# Mutating a nanobody against an acylphosphatase

The target is an acylphosphatase from a Saprospiraceae bacterium.

Target sequence: MRLAFHIKVFGTVQGVGFRYYTKLKADELKVIGNVQNKSDGSVEINVSGSEDIVYSFLDWCHKGPASSFVSKLEYQKIDIDFPSNEFLILR

Starting nanobody, numbered sequentially along the chain: QVQLQESGGGLVQAGGSLRLSCAASGTSDRPLVMGWYRQAPGKEREFVAAITYGGTTNYADSVKGRFTISRDNAKNTVYLQMNSLKPEDTAVYYCAVGSSIRGGGGDQEYWGQGTQVTVSS

Predicted complex (target, then binder):
């Protein structure tokens, strides 16, 4: 079953390579979507893929890469078509 | 609409063990992080441990190596195995669910009623 999530990642998550490692993880898991820094200091992720893979990706986001510190993760299911079959870093 | 029911609290001597359980009922449209918090008399509620749907854990420094959190996703139940208990572990233990693996009172969506753990010296 295919799922999509909107995710907000809070903590020390900007300026620490978070988007880069998220792209690497997303490509490893073969999910699509995007990741973007937000002006409030959070990282926003939209992700889509098979159910088990999206849950695996979400599980990774709770800790993130070693260079970061994730203090809080907010996420909810979304019903959105993605225009690309890739996982993209948005500025 | 999630309801939480804790069990397993009680009186135990220092050095002993207890296992807490928390069963979640109702429905959620996303995988929930389940966790344990505690509040001793006259103190603020503090984070103890949390576990994601996928099994990633986080523990407060004061309980690392002594407490183990686990979950059974088929039963929507989270467990806290508490070993090497100390009098300072005496508190009401609350089950909570939400979407944060880190502590923070405002991050949890649903709370249980609490179960008392008393550790005598």
């Amino acid at each position: 079953m295919r799922l999509a999530f909107h995710i907000k990642v809070f903590g020390t998550v900007q300026g620490v390579g978070f988007r880069y490692y998220t792209k690497l993880k997303a490509d490893e898991l073969k999910v699509i979507g995007n990741v973007q820094n937000k002006s409030d200091g959070s990282v926003e992720i939209n992700v889509s893929g098979s159910e088990d893979i999206v849950y695996s990706f979400l599980d990774w986001c709770h800790k993130g890469p070693a260079s970061s510190f994730v203090s809080k993760l907010e996420y909810q299911k979304i019903d959105i078509d993605f225009p690309s079959n890739e996982f993209l870093i948005l500025r | 609409q999630v309801q939480l029911q804790e069990s397993g609290g009680g009186l135990v001597q220092a050095g002993g063990s207890l296992r807490l359980s928390c069963a979640a009922s109702g429905t959620s449209d996303r995988p929930l992080v389940m966790g344990w918090y505690r509040q001793a008399p006259g103190k603020e509620r503090e984070f103890v441990a949390a576990i994601t749907y996928g099994g990633t854990t986080n523990y407060a420094d004061s309980v690392k190596g002594r407490f183990t959190i686990s979950r059974d996703n088929a039963k929507n139940t989270v467990y806290l195995q508490m070993n090497s208990l100390k009098p300072e572990d005496t508190a009401v233990y609350y089950c909570a669910v939400g979407s944060s693996i880190r502590g923070g009172g405002g991050d949890q969506e649903y709370w249980g009623q609490g179960t008392q753990v008393t550790v005598s010296s």

Every structure here is computed, and every statement about binding comes from a prediction of the interface rather than a measurement.

## 1. T52I + R102E

What happens when the starting design, the first parent, takes T52I in CDR2 and R102E in CDR3?

Result: Computed binding goes down sharply, and the parent stays. The mutant cannot be placed reliably on the target. In the parent, T52 hydrogen-bonds to target D59 and packs against H62, while R102 rests on target F69 and S71 and bonds to the V70 backbone. Isoleucine has no hydroxyl for D59, and glutamate reverses the charge at 102, so either could be responsible.

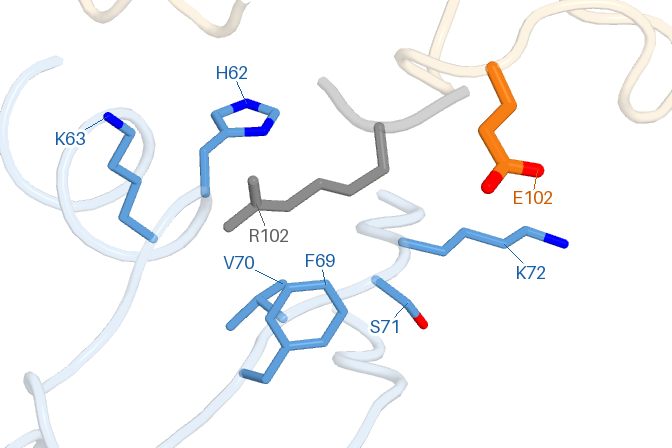
R102E, with the mutant laid onto the parent's pose, showing the old side chain in gray, the new one in orange and target residues including F69, V70 and S71 in blue. These views use one predicted model apiece and draw its polar contacts as dashes; only those that persist from model to model count as bonds in the text.

## 2. I101L + D107Q

How does the nanobody respond to I101L + D107Q, both in CDR3?

Result: The modelled interface improves, and this mutant becomes the parent. I101 only grazed target H62, whereas L101 packs against both H62 and K63, perhaps because leucine branches farther from the backbone. Q107 still lies against target K72 but gives up the aspartate's salt bridge. Elsewhere, binder P31 gains contact with target L58, and binder D29 loses its backbone hydrogen bond to K77. The credit cannot be divided between the mutations.

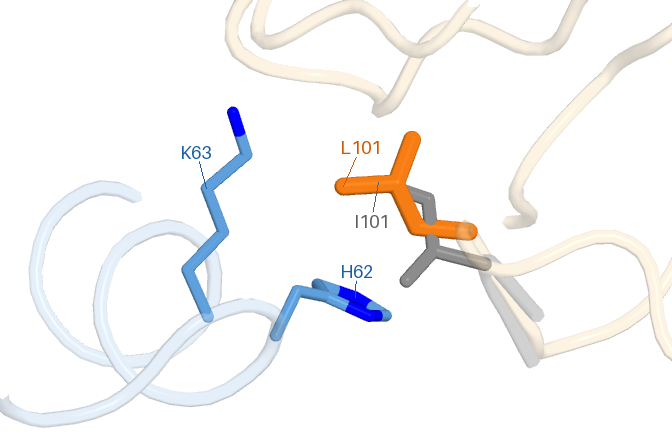
I101L beside target H62 and K63.

## 3. R30K + S99L

What comes of combining R30K in CDR1 with S99L in CDR3?

Result: The pair is predicted to be very harmful and is dropped. No dependable binding mode emerges. The parent's R30 packs against target F5 and Y75 and hydrogen-bonds to the Y75 backbone, while S99 touches Y75 and bonds to the L73 backbone. Lysine keeps the charge but lacks arginine's flat, multi-donor tip, and leucine lacks serine's hydroxyl. This mutant alone cannot say which matters.

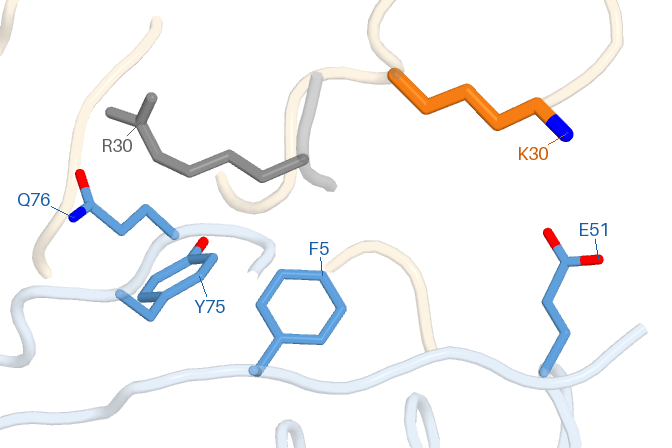
R30K near target F5, Y75 and Q76, with the mutant superimposed on the parent's pose.

## 4. R30Y + Q107D

How does R30Y in CDR1 fare alongside Q107D in CDR3?

Result: Predicted affinity falls steeply, so the parent is kept. The mutant's position on the target is uncertain. Q107D restores the aspartate that paired with target K72 in the starting design, which makes R30Y the likelier cause. A rigid tyrosine may be unable to lie against target F5 and Y75 while also reaching the backbone as arginine does.

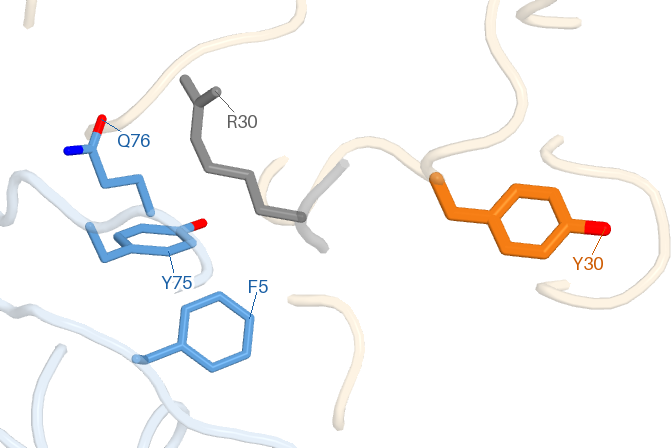
R30Y overlaid on the parent's pose, with target F5, Y75 and Q76.

## 5. R30I + G55Y

What is the effect of R30I in CDR1 plus G55Y in CDR2?

Result: The modelled interface deteriorates badly, and neither mutation is kept. No convincing complex forms in the prediction. Isoleucine cannot make R30's side-chain hydrogen bond to target Y75, and a bulky ring may not fit where binder G55 just brushed target D59. Three different replacements of R30 have now accompanied large losses, which points to the arginine, although each had a partner mutation.

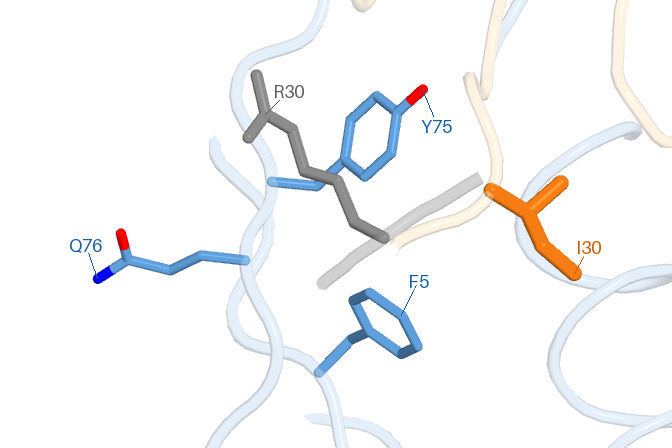
R30I and target F5, Y75 and Q76, with the mutant placed in the parent's pose.

## 6. S99L + R102N

What do S99L + R102N do together in CDR3?

Result: Computed binding goes up greatly, making this mutant the new parent. N102 keeps the contact with target F69 and the hydrogen bond to the V70 backbone but lets go of S71, so a short amide can do much of the arginine's job. L99 loses serine's contacts with target L73 and Y75 and makes no lasting ones of its own. Meanwhile, binder Q107 leaves target K72 to pack on E74 and bond to the Y75 backbone.

The gain may come from CDR3 settling differently along this strand, though neither mutation is tested alone. Since leucine is acceptable at 99 here, R30K becomes the stronger suspect in mutant 3.

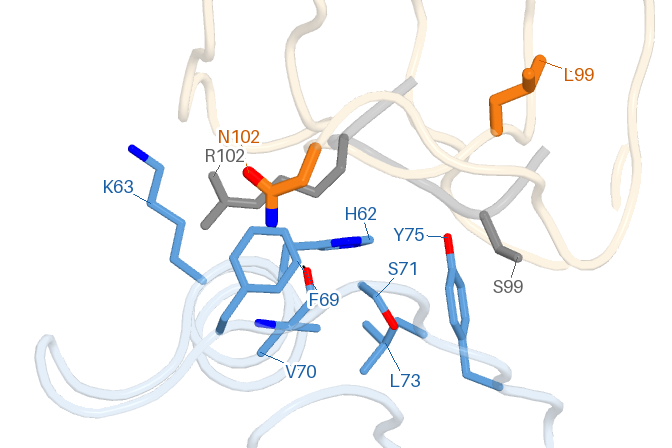
R102N and S99L among target residues including F69, V70, S71, L73 and Y75.

## 7. P31Y + L101Y

What follows from two tyrosines, P31Y in CDR1 and L101Y in CDR3?

Result: Predicted affinity falls a long way, and the parent remains. The mutant has no well-defined placement. P31 sat against target Y55 and L58, with its backbone bonded to Y75, and L101 lay on target H62 and K63. Tyrosine may be too large for either spot along this helix, and replacing proline also removes a restraint on CDR1.

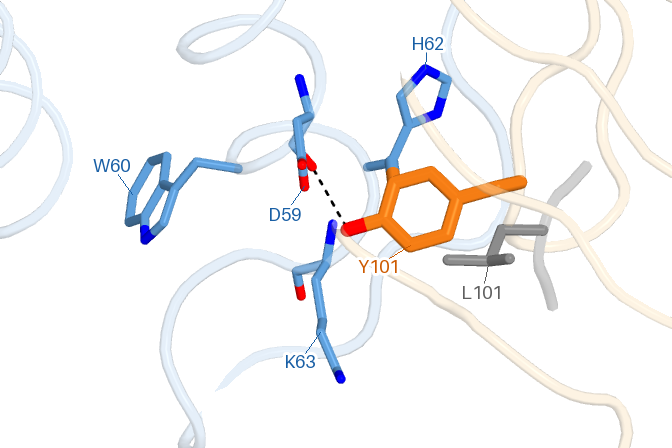
L101Y next to target D59, W60, H62 and K63.

## 8. L101Y + G105R

What does the CDR3 pair L101Y + G105R do?

Result: These mutations are predicted to be strongly harmful and are set aside. Again the docking is unreliable. L101's packing on target H62 and K63 is at stake, and binder G105, which only skimmed target K72, gains a long, charged side chain. Both tyrosine mutants at 101 fare poorly, consistent with a preference for leucine, but G105R could contribute.

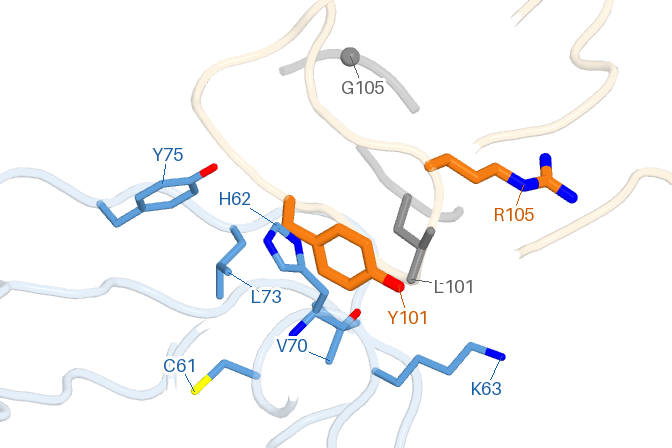
L101Y and G105R in an overlay on the parent's pose, with target residues including H62, K63, V70 and Y75.

## 9. R30S + N102F

Where does R30S in CDR1, joined by N102F in CDR3, leave the design?

Result: The parent stands, because computed binding goes down heavily. The prediction settles on no clear arrangement. Serine is probably too short to cover target F5, Y75 and Q76 as R30 does in this parent. Phenylalanine might pack on target F69, but it cannot hydrogen-bond to the V70 backbone as both asparagine and arginine did.

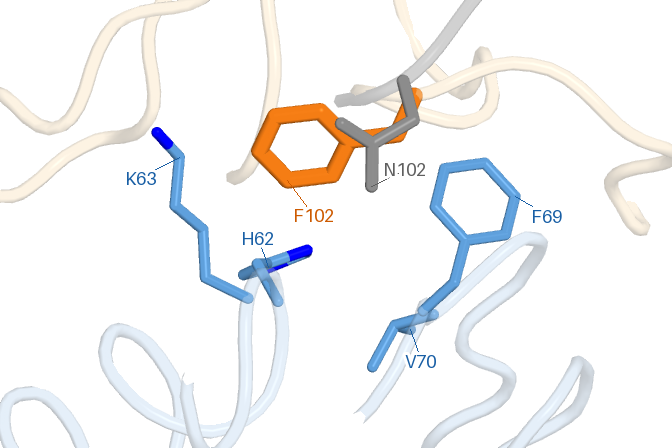
N102F near target H62, K63, F69 and V70, with the mutant aligned to the parent's pose.

## 10. G104R + G106V

What happens when CDR3 takes G104R + G106V?

Result: The modelled interface deteriorates severely, and the mutant is discarded. It finds no trustworthy fit, and the old contacts do little to explain why: G104 had no persistent partner, and G106 only brushed target K72. The loop may need glycine's backbone freedom to position its neighbours.

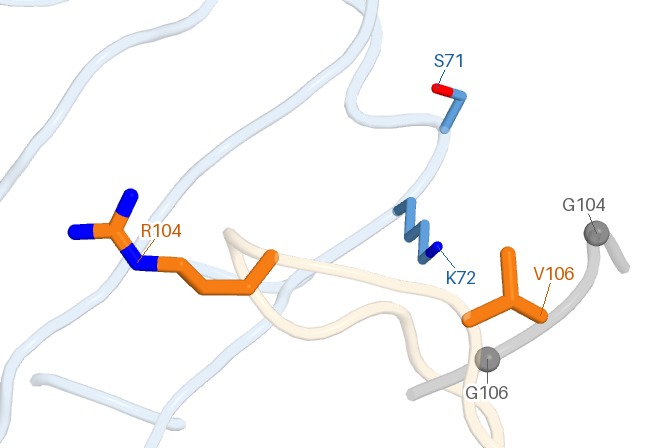
G106V and G104R by target S71 and K72, with the mutant set onto the parent's pose.

## 11. D29Q + L32V

How does CDR1 respond to D29Q + L32V?

Result: Predicted affinity falls markedly, leaving the parent in place. The mutant cannot be docked with confidence. D29 made only slight contact with target K77, and L32 with target Y75, so direct contacts hardly account for the loss. These residues flank binder R30 and P31 and may help hold them in position.

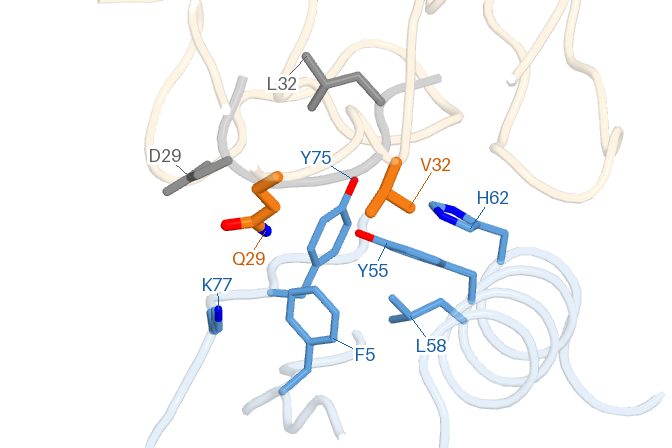
L32V and D29Q with target residues including Y55, Y75 and K77.

## 12. G54A + G105R

What does G54A in CDR2 do in company with G105R in CDR3?

Result: Computed binding goes down by a wide margin, and neither mutation carries forward. The nanobody shifts on the target. A54 packs against target D59 in place of glycine's backbone hydrogen bond, and R105 forms a backbone-to-backbone bond with target Y75. Binder R30 abandons target F5 and Y75 for a salt bridge with D52 and a backbone bond to Y55. The new contacts apparently do not make up for the old ones.

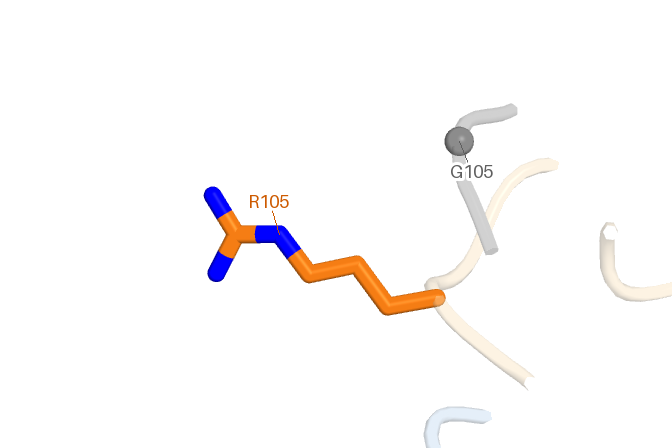
G105R, with the parent laid onto the mutant's pose and no target residue near enough to draw.

## 13. D29N + V33M

What is the outcome of D29N + V33M in CDR1?

Result: The combination is predicted to be highly harmful, so the parent is unchanged. No credible pose is found. D29 lay at the fringe of target K77, and V33 lightly touched target H62 and Y75. Losing the negative charge, as in mutant 11, or crowding from the longer methionine could matter, but such faint contacts leave the cause open.

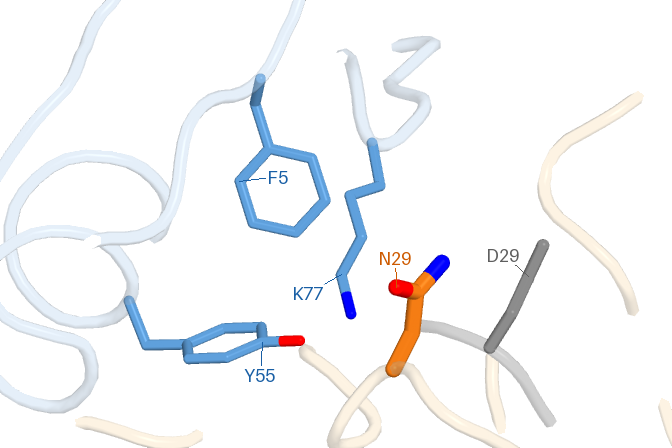
D29N with target F5, Y55 and K77.

## 14. V33L + Q107N

What happens with V33L in CDR1 and Q107N in CDR3?

Result: The modelled interface deteriorates greatly, and the mutant is not kept. Its placement is unresolved. The parent's Q107 packs on target E74 and hydrogen-bonds to both Q76 and the Y75 backbone. Asparagine, one carbon shorter, may not reach them. Alternatively, leucine may crowd binder position 33 near target H62 and Y75, as methionine might have.

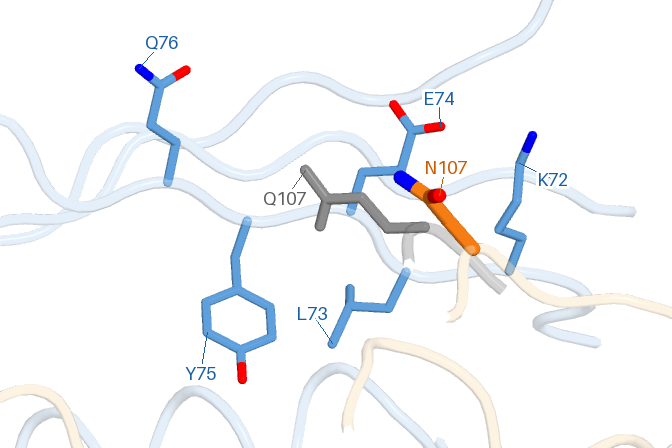
Q107N alongside target K72, L73, E74, Y75 and Q76.

## 15. P31I + L32I

How do adjacent isoleucines, P31I + L32I, affect CDR1?

Result: Predicted affinity falls far below that of the parent, which is retained. I31 loses proline's hold on target Y55, L58 and Y75. I32, whose predecessor only grazed Y75, now packs on target Y55 and H62, and binder T52 adds packing on D59. Binder R30, however, again leaves target F5 and Y75, this time for D52 and Y55. Proline may be what keeps the arginine aimed at the strands.

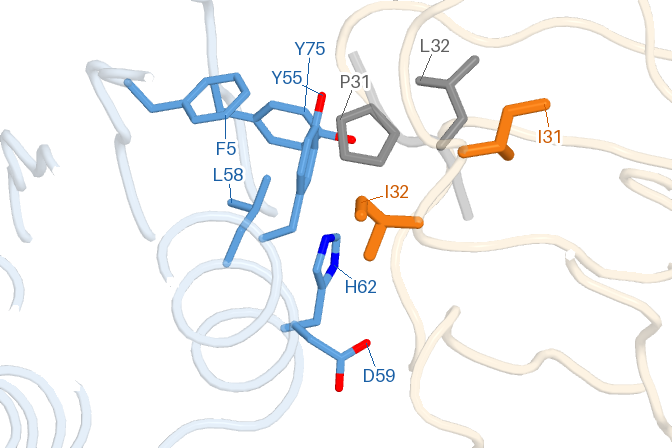
L32I and P31I amid target residues including Y55, L58, H62 and Y75.

## 16. L32Y + G105S

What does L32Y in CDR1 bring when paired with G105S in CDR3?

Result: Computed binding goes down substantially, and the parent is kept. The pose moves. Y32 makes much more contact than leucine did, packing on target Y55, L58 and Y75 and hydrogen-bonding to the side chain and backbone of D59. S105 has no stable partner, where glycine brushed target K72. Binder D29 forms a salt bridge with target K77 but approaches the like-charged E51, and binder R30 trades F5 and Y75 for a backbone bond to target Y55. A well-connected new residue can thus come with a poorer modelled interface overall.

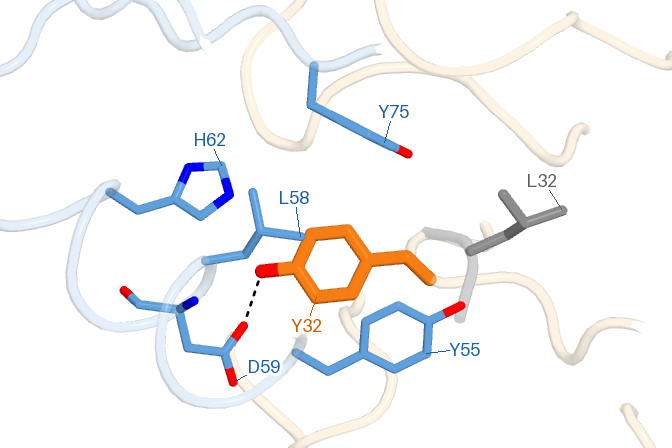
L32Y with target Y55, L58, D59, H62 and Y75, the parent superimposed on the mutant's pose.

## 17. T57L + S100D

What results from T57L in CDR2 plus S100D in CDR3?

Result: The pair is predicted to be very harmful, and the parent stays. The mutant has no reliable position on the target. T57 lightly touched target K63, and S100 skirted target S71 and K72. An aspartate near a lysine might look attractive, but that proximity guarantees no salt bridge. The contacts do not explain this loss.

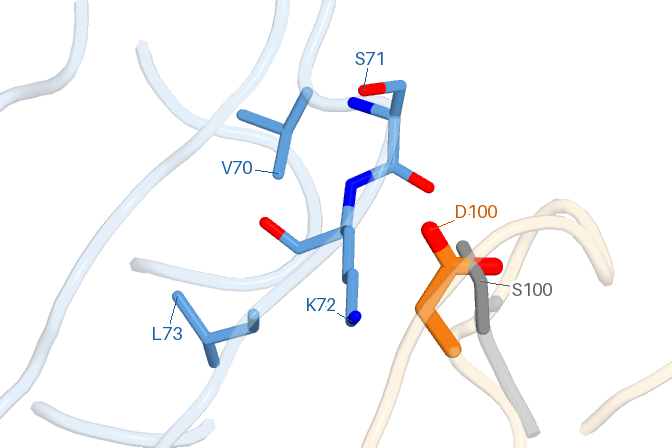
S100D near target V70, S71, K72 and L73, with the mutant overlaid on the parent's pose.

## What does this target want from a binder?

The best design is mutant 6, carrying S99L + I101L + R102N + D107Q. Its computed binding is far better than the starting design's, and its interface is predicted with moderate confidence.

Final sequence: QVQLQESGGGLVQAGGSLRLSCAASGTSDRPLVMGWYRQAPGKEREFVAAITYGGTTNYADSVKGRFTISRDNAKNTVYLQMNSLKPEDTAVYYCAVGLSLNGGGGQQEYWGQGTQVTVSS

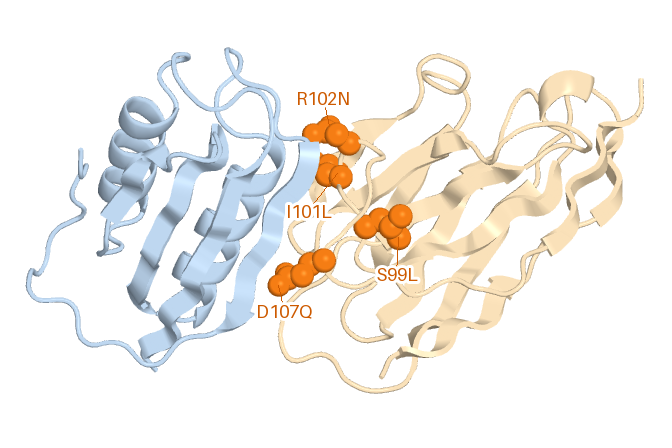
The final complex, with the target in pale blue, the nanobody in pale orange and side chains that differ from the start as orange spheres.

The predictions favor a binder that spans the target's helix and the neighbouring strand, though every mutation came in a pair, so individual preferences are inferences. In CDR1, they favor arginine at 30, lying on target F5, Y75 and Q76 and bonding to the Y75 backbone, followed by a compact proline against target Y55 and L58. In CDR2, the hydroxyls of T52 and T56 and the backbone of G54 hydrogen-bond to target D59, while Y53 packs on target Y55.

In CDR3, they favor leucine at 101 against target H62 and K63, a hydrogen-bond donor such as asparagine at 102 for the target's V70 backbone, and glutamine at 107 to reach target E74, Y75 and Q76. The salt bridge to target K72 appears dispensable.

The predictions argue against replacing binder R30 or P31, placing aromatic rings at 101 or 102, and adding side chains to the glycines of CDR2 and CDR3. They also advise caution at lightly contacting positions such as 29, 32 and 33, and against new contacts gained at the price of pulling R30 away from target F5 and Y75.